# Variants of a minibinder against a HEAT repeat domain-containing protein

The target was a HEAT repeat domain-containing protein from Gammaproteobacteria.

Target sequence: MNRNEALSFLRNHQPMPDDCDLTQELIDKYDEVRKFFIANPDKEVISLFLTSYGNGDGWGVYQLVEDVFYKCHFDDVVLEIKKILENPSIADSVRYWVTQVSAAFSDSKLKKGLEISLNSENEDIRDAAQLSLDMMDN

Starting binder sequence: MSKIEKNALKLADRVIERFAGLENVGELLGKYVRRYRIYFRKLRAFLPEETAKKYVEKIIEKTADEELKKKGREVYEKQLAQ

This is the structural model for those sequences.
């Protein structure tokens, strides 16, 4: 797999299908792309991965995506999370997972976006937001 | 200690407090089992193995709901086997 193929895959899955529409072939390809960018860190993919989250847990793969962001500069990740969370029109799947990711990248710049998540009609999103906000109270 | 490691320790402390307050989770059991999977993986990714083990075991020990605590042990054991 080369960089152009990996980027093309991410751009074509914004977001990934719901868990019920996943195939083993599709989720294995997503995981292959994830591993490629862990080995080849690139700040361009931060937003692409953050907006790729579909409904569900990606058959357990979505929780592993953060390994890509751990290879990136902390402040670059915070900036992309901020931009996404401050957009009130993002899909619930993206808002949920990006709110979950924010717990690993705690920074006061995320407060405005997390407050939007805290006011979501989705209880799981509100719950994830409360945890991330609580980490900022130290 | 790196900024990421410092955040992981803060996460561990908040998760301990949260799970200690969860009594009688009932139909929400599956939700919190998924949270264990997420949080245990984060701790194992960011912290030295011995430190991650210490905090994962403390989260499980402090979890108020007994059925959830049992599931936490199963989650951790499964992750170690992978």
């Amino acid at each position: 797999m080369n960089r152009n193929e990996a980027l093309s895959f991410l751009r074509n899955h914004q977001p990934m299908p719901d868990d019920c529409d996943l195939t083993q072939e599709l989720i294995d390809k997503y995981d292959e792309v994830r591993k490629f960018f862990i080995a080849n860190p690139d700040k361009e993919v931060i937003s692409l991965f953050l907006t790729s989250y579909g409904n569900g847990d990606g058959w357990g793969v979505y929780q592993l995506v953060e390994d890509v962001f751990y290879k990136c500069h902390f402040d670059d990740v915070v900036l992309e999370i901020k931009k996404i969370l401050e957009n009130p029109s993002i899909a619930d799947s993206v808002r949920y997972w990006v709110t979950q990711v924010s717990a690993a990248f705690s920074d006061s710049k995320l407060k405005k976006g997390l407050e939007i998540s805290l006011n979501s009609e989705n209880e799981d999103i509100r719950d994830a937001a409360q945890l991330s906000l609580d980490m900022m109270d130290n | 200690m790196s900024k990421i490691e410092k955040n992981a320790l803060k996460l561990a402390d908040r998760v301990i407090e949260r799970f200690a307050g969860l009594e009688n989770v009932g139909e929400l059991l599956g939700k919190y089992v998924r949270r264990y999977r997420i949080y245990f993986r984060k701790l194992r990714a960011f912290l030295p193995e011995e430190t991650a083990k210490k905090y994962v075991e403390k989260i499980i020990e402090k979890t108020a709901d007994e059925e959830l605590k049992k599931k936490g042990r199963e989650v951790y054991e499964k992750q170690l086997a992978q």

However plausible, the structures and binding effects described here were computed, not measured.

1. R41L reduced predicted binding relative to the starting design, the first parent. In the parent, R41 on the binder's second helix lay against target L64. Leucine might have seemed a suitable partner for another leucine, but the variant could not be placed reliably on the target, so no new contacts were available to explain the loss. The parent was kept.

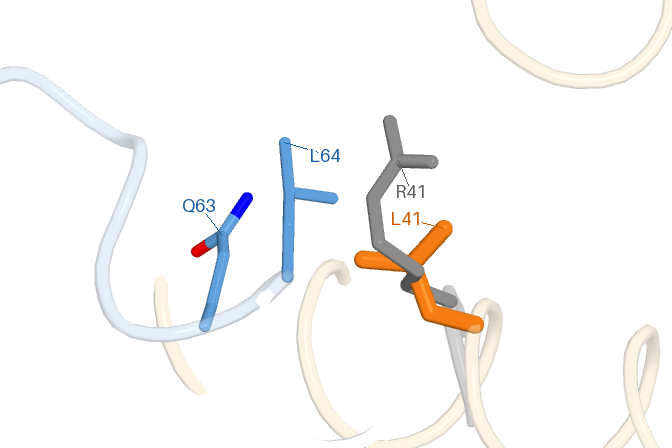
R41L near target Q63 and L64, with the old side chain in gray, the new one in orange and target residues in blue. Here and below, any dashes link polar atoms that lie close in one sampled model; the text goes by what most predictions agree on, which may be fewer bonds.

2. K10R+I38A gave a predicted loss and was dropped. Binder K10, on the first helix, had only grazed target M135 and N138, whereas I38, on the second, had rested against target W97. The variant's binding position was uncertain. Shortening I38 may have removed useful nonpolar contact with the tryptophan, although neither replacement was tested alone.

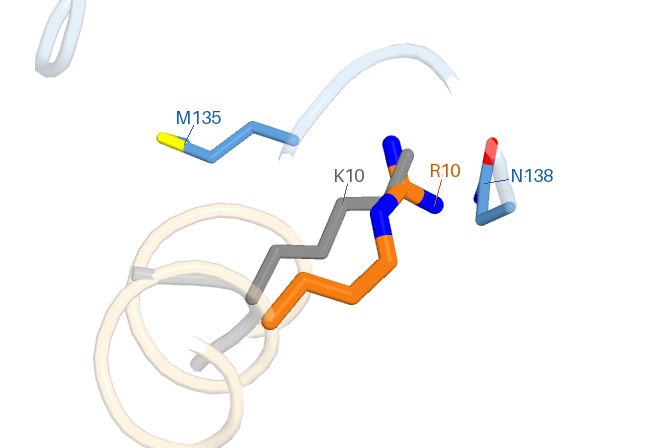
K10R near target M135 and N138, with the variant superimposed on the parent's pose.

3. R14I left predicted binding essentially unchanged. On the first helix, R14 had touched target D134 and M135 and hydrogen-bonded to the D134 backbone. Isoleucine gave up that bond but added target L131, and binder K10 gained packing and a backbone hydrogen bond with M135. Meanwhile, binder R18 lost its bond to the target D127 backbone, and binder K31 its salt bridge to target D124. These changes may have cancelled out, and the parent was retained.

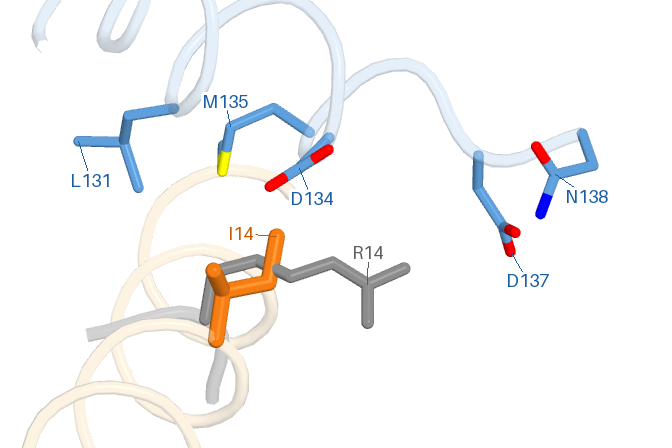
R14I beside target L131, D134, M135, D137 and N138.

4. R14L improved predicted binding, and the variant became the parent. Like isoleucine, leucine contacted target L131, D134 and M135 without the arginine's hydrogen bond. Binder K10 now lay against target M135 and bonded to the backbones of both M135 and D137, and the losses seen at binder R18 and K31 with isoleucine did not recur. Because the two side chains are similarly hydrophobic, leucine's shape probably made the difference at this partly nonpolar patch.

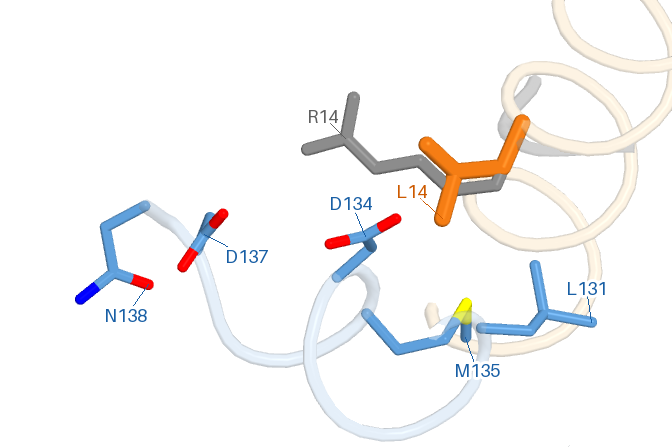
R14L beside target L131, D134, M135, D137 and N138.

5. I4L+R37N produced a large predicted gain, and both replacements were carried forward. Near the start of the first helix, I4 had contacted target F74, while L4 reached both F74 and F105. Binder K3 also gained a salt bridge to target D75, and binder N7 settled against target A104. Position 37, on the second helix, only brushed target Q63 before and after. The contacts suggested a better fit of leucine against the two aromatic rings, but its contribution was not separated from that of R37N.

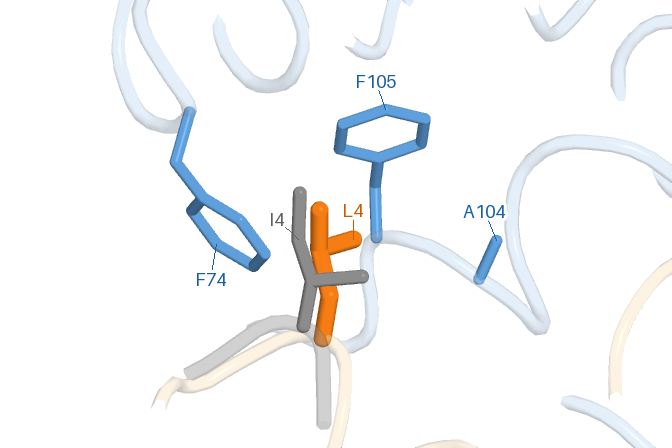
I4L with target F74, A104 and F105.

6. L4D sharply reduced predicted binding and was rejected. Aspartate made no lasting contact where leucine had met target F74 and F105. The salt bridge from binder K3 to target D75 disappeared, as did the packing and hydrogen bond between binder N7 and target A104. A new contact from binder R34 to target D57 did not compensate. A short, charged side chain was probably ill suited to this aromatic surface, and it appeared to loosen its neighbours as well.

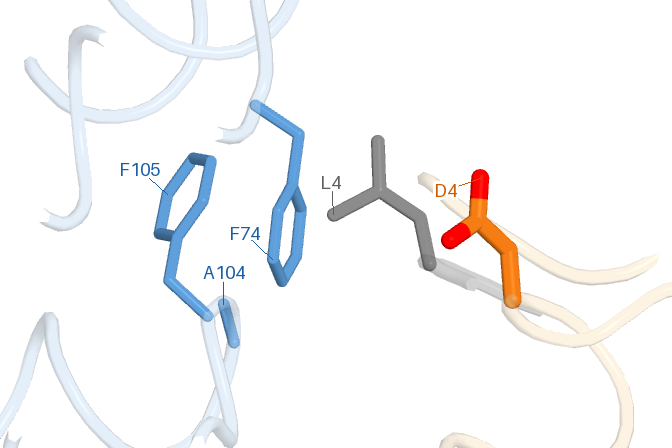
L4D with target F74, A104 and F105.

7. N7V+N37L caused a large predicted loss, so the parent stood. On the first helix, valine preserved the packing of N7 against target A104 and M135, but its side chain could not hydrogen-bond to the A104 backbone. Binder K3, L4 and I38 lost contacts with target D75, F105 and Q100, respectively, while position 37 still only skimmed target Q63. The missing hydrogen bond was a likely cause, though an effect of N37L could not be excluded.

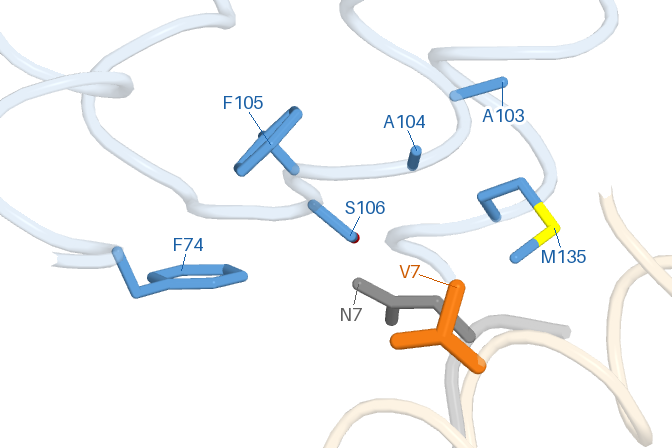
N7V among target F74, A103, A104, F105, S106 and M135.

8. With L28K, predicted binding was about the same. L28, on the second helix, had no persistent target contact, and lysine formed a salt bridge to target E123. Nearby, target D127 switched its salt bridge from binder R35 to binder K31. The added ion pair may have been worth little because water competes well for exposed charges. The replacement was not kept.

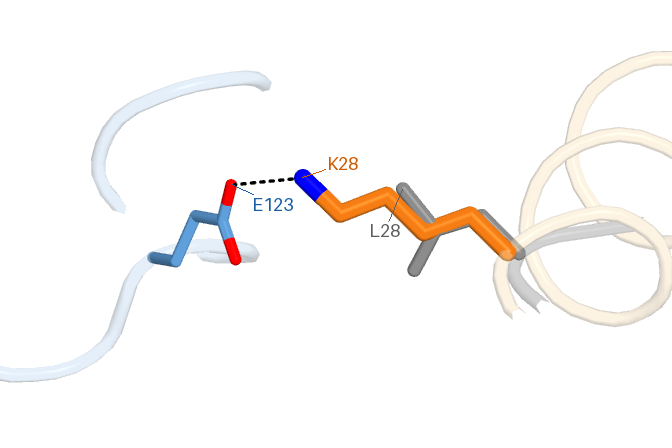
L28K and target E123.

9. R34K also made no appreciable difference to predicted binding and was not adopted. Binder R34, on the second helix, had made only marginal contact with target D57, whereas lysine formed a salt bridge with it. The positive charge was conserved, and a closer pairing at the edge of the site apparently added little.

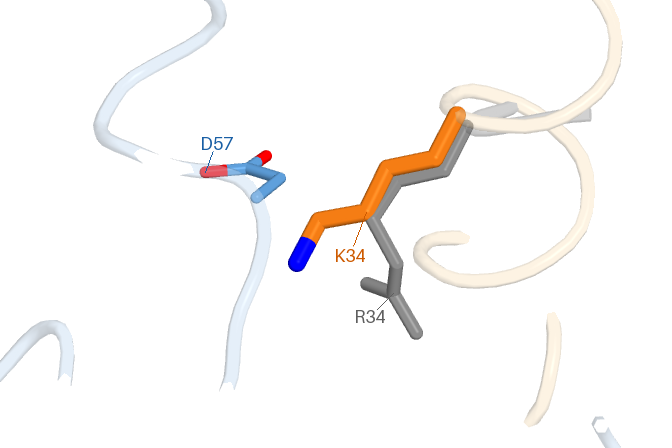
Binder replacement R34K and target D57.

10. K10I+L14Y greatly reduced predicted binding. On the first helix, I10 still touched target M135 but lacked the lysine's hydrogen bonds to the M135 and D137 backbones. Y14 bonded to the target D134 backbone and reached N138, but no longer met L131. Binder N7 also lost its packing against target A104 and M135, and binder I38 against target Q100. The bulky tyrosine or the branched isoleucine may have shifted the helix; the trial did not distinguish between them, and both were discarded.

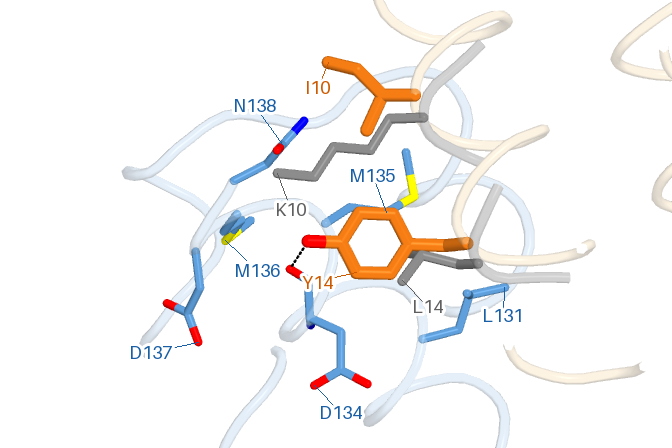
K10I+L14Y beside target L131 and the stretch from D134 to N138.

11. R41G led to a predicted loss, and arginine stayed. In this parent, binder R41 both lay against target L64 and formed a salt bridge with target D67, while glycine maintained neither contact. Glycine may also have weakened the second helix. However, helix-friendly leucine had lost ground in trial 1 too, suggesting that arginine's length and charge mattered here.

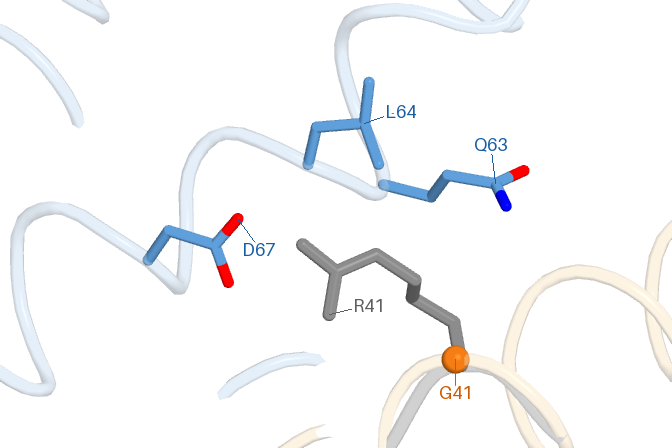
R41G near target Q63, L64 and D67.

12. L11K brought a large predicted loss and was set aside. In the parent, L11 on the first helix sat against target L131 and M135. No dependable arrangement of the complex emerged for the variant, so its contacts could not be compared. A reasonable inference was that lysine placed a charge between hydrophobic side chains, where shedding its surrounding water would be costly.

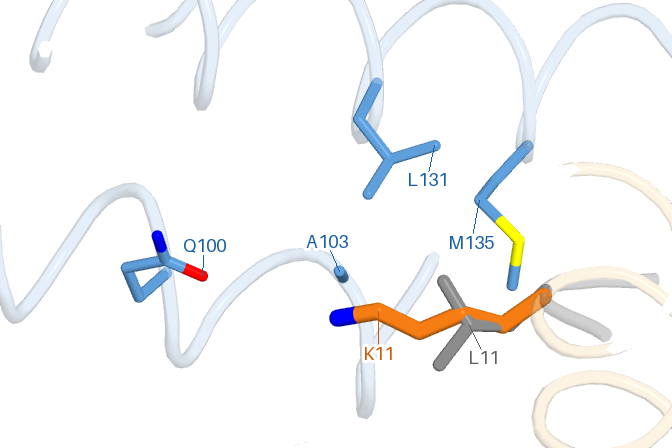
L11K with target Q100, A103, L131 and M135.

13. K10W strongly reduced predicted binding, and the parent was kept. Tryptophan touched only target N138, giving up the lysine's packing against target M135 and its hydrogen bonds to the M135 and D137 backbones. As in trial 10, binder N7 and I38 lost their packing against target A104 and Q100. The large, rigid ring probably could not settle against M135 and disturbed the seating of the binder beyond its own position.

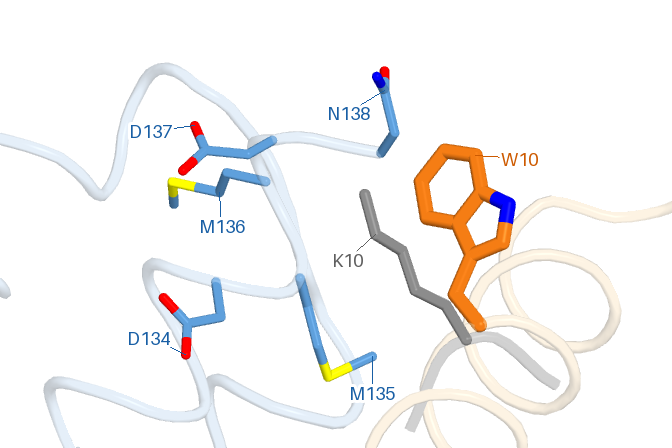
K10W beside target residues D134 to N138.

14. N7G+R18F resulted in a large predicted loss and was not carried forward. Both replacements lay on the first helix. Glycine lost the packing and backbone hydrogen bond at target A104 and scarcely reached M135. Phenylalanine found no stable partner, whereas R18 had touched target Q130 and L131 and formed a salt bridge with D134. Binder K3 and L4 lost target D75 and F105, and new polar contacts from binder K31 and R35 did not make up the difference. The result was consistent with a role for N7, again without isolating it.

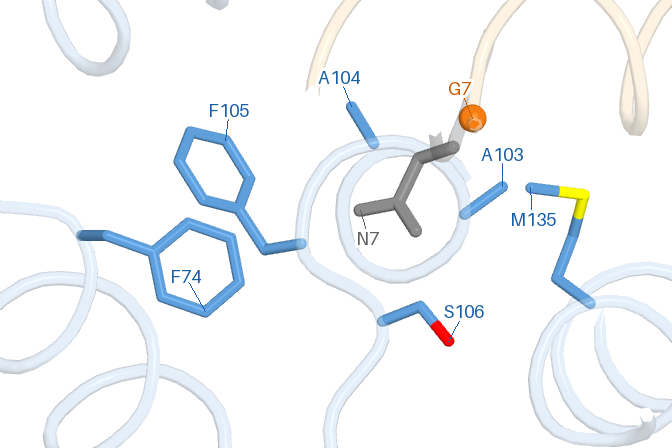
N7G among target F74, A103, A104, F105, S106 and M135.

15. After K42Y, predicted binding was much reduced. On the second helix, K42 had formed a salt bridge with target E66 and a hydrogen bond to the Q100 backbone. Tyrosine instead lay against target Y70 and A104 and bonded to the A104 backbone. Binder N7 and F46 lost their own packing against A104, and binder R35 its salt bridge to target D124. The ring seemed to crowd out existing contacts while removing the charge that complemented E66, and lysine was retained.

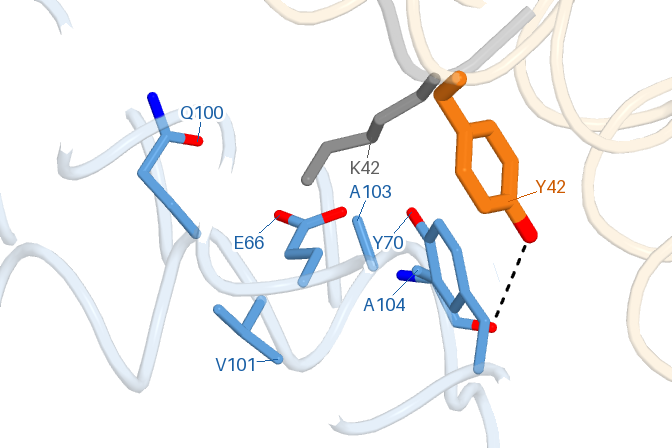
K42Y with target E66, Y70, Q100, V101, A103 and A104.

16. R35G left predicted binding roughly unchanged. R35, on the second helix, had packed against and hydrogen-bonded to target Y96 and formed salt bridges with D124 and D127. Glycine lost all of these, but binder K31 took up target D127 and binder R34 paired with target D124. Neighbouring basic residues may therefore have covered the acidic patch, making a well-connected arginine dispensable. The parent remained in place.

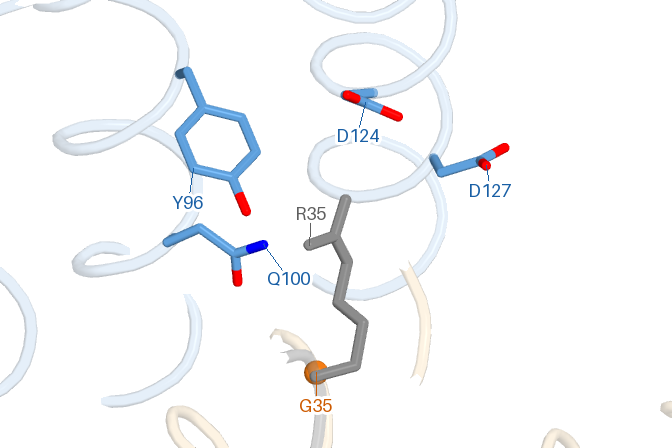
R35G near target Y96, Q100, D124 and D127.

17. F46I greatly improved predicted binding and became part of the parent. On the second helix, F46 had contacted target Y70 and A104, whereas isoleucine touched only Y70. The new contacts appeared on the first helix, where binder L4 added target Y70 and A104 and binder N7 added target S106. The smaller hydrophobic side chain probably made room for that helix to sit more closely against the target.

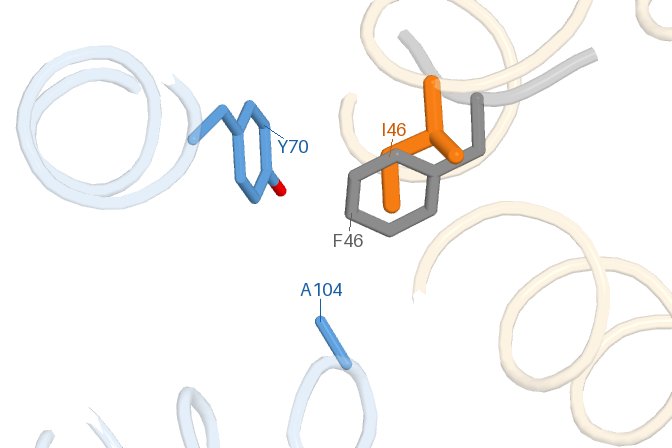
F46I with target Y70 and A104.

18. K10T+R35K had no clear effect on predicted binding and was not adopted. In this parent, binder K10 touched target M135 and N138 and hydrogen-bonded to both backbones; threonine kept only the packing against M135. Binder K35 retained the salt bridge to target D127 but lost Y96 and D124. The tolerance at position 35 agreed with trial 16. The K10 hydrogen bonds also appeared dispensable in this pairing, suggesting that the loss with tryptophan owed more to bulk or to lost M135 contact.

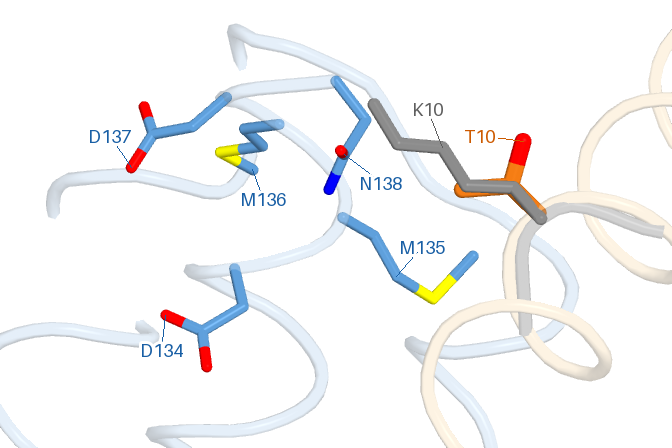
K10T beside target residues D134 to N138.

The best design was the variant from trial 17, which carried I4L+R14L+R37N+F46I. Its predicted binding was greatly improved over that of the starting design, and its interface was modelled with confidence.

Final binder sequence: MSKLEKNALKLADLVIERFAGLENVGELLGKYVRRYNIYFRKLRAILPEETAKKYVEKIIEKTADEELKKKGREVYEKQLAQ

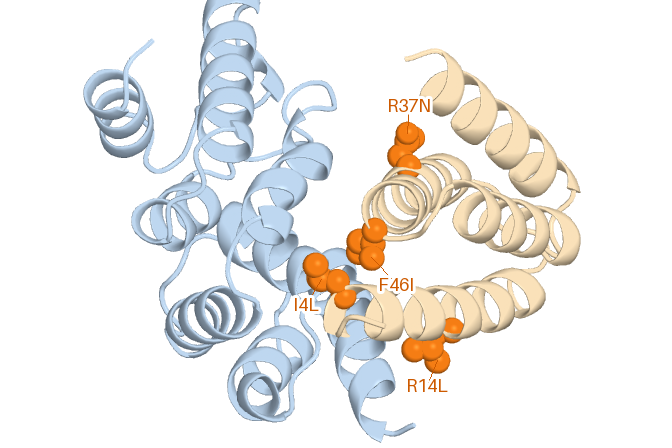
The final complex, with the target in pale blue, the binder in pale orange and the side chains that differ from the start as orange spheres.

On the binder's first helix, the predictions favored well-fitted aliphatic side chains: leucine at position 4 against target Y70, F74, A104 and F105, and leucines at 11 and 14 against target L131 and M135. Shape seemed to count, since isoleucine did not match leucine at 14. Asparagine at binder position 7, hydrogen-bonded to the target A104 backbone, also appeared preferable, although it was only replaced in pairs. Position 10 accommodated lysine or, alongside R35K, threonine.

On the second helix, the predictions favored isoleucine over phenylalanine at 46, next to target Y70, and the basic residues R41 and K42 opposite target D67 and E66. Support for binder I38 against target W97, like that for binder R18 and N37, came only from paired replacements. Binder positions 28, 34 and 35 tolerated the changes tried, and extra salt bridges there brought no predicted gain. The predictions argued against aspartate at 4 or lysine at 11 on the hydrophobic surfaces, against removing the positive charge at 41 or 42, and against large aromatic side chains at 10, 42 and 46, and possibly at 14 and 18.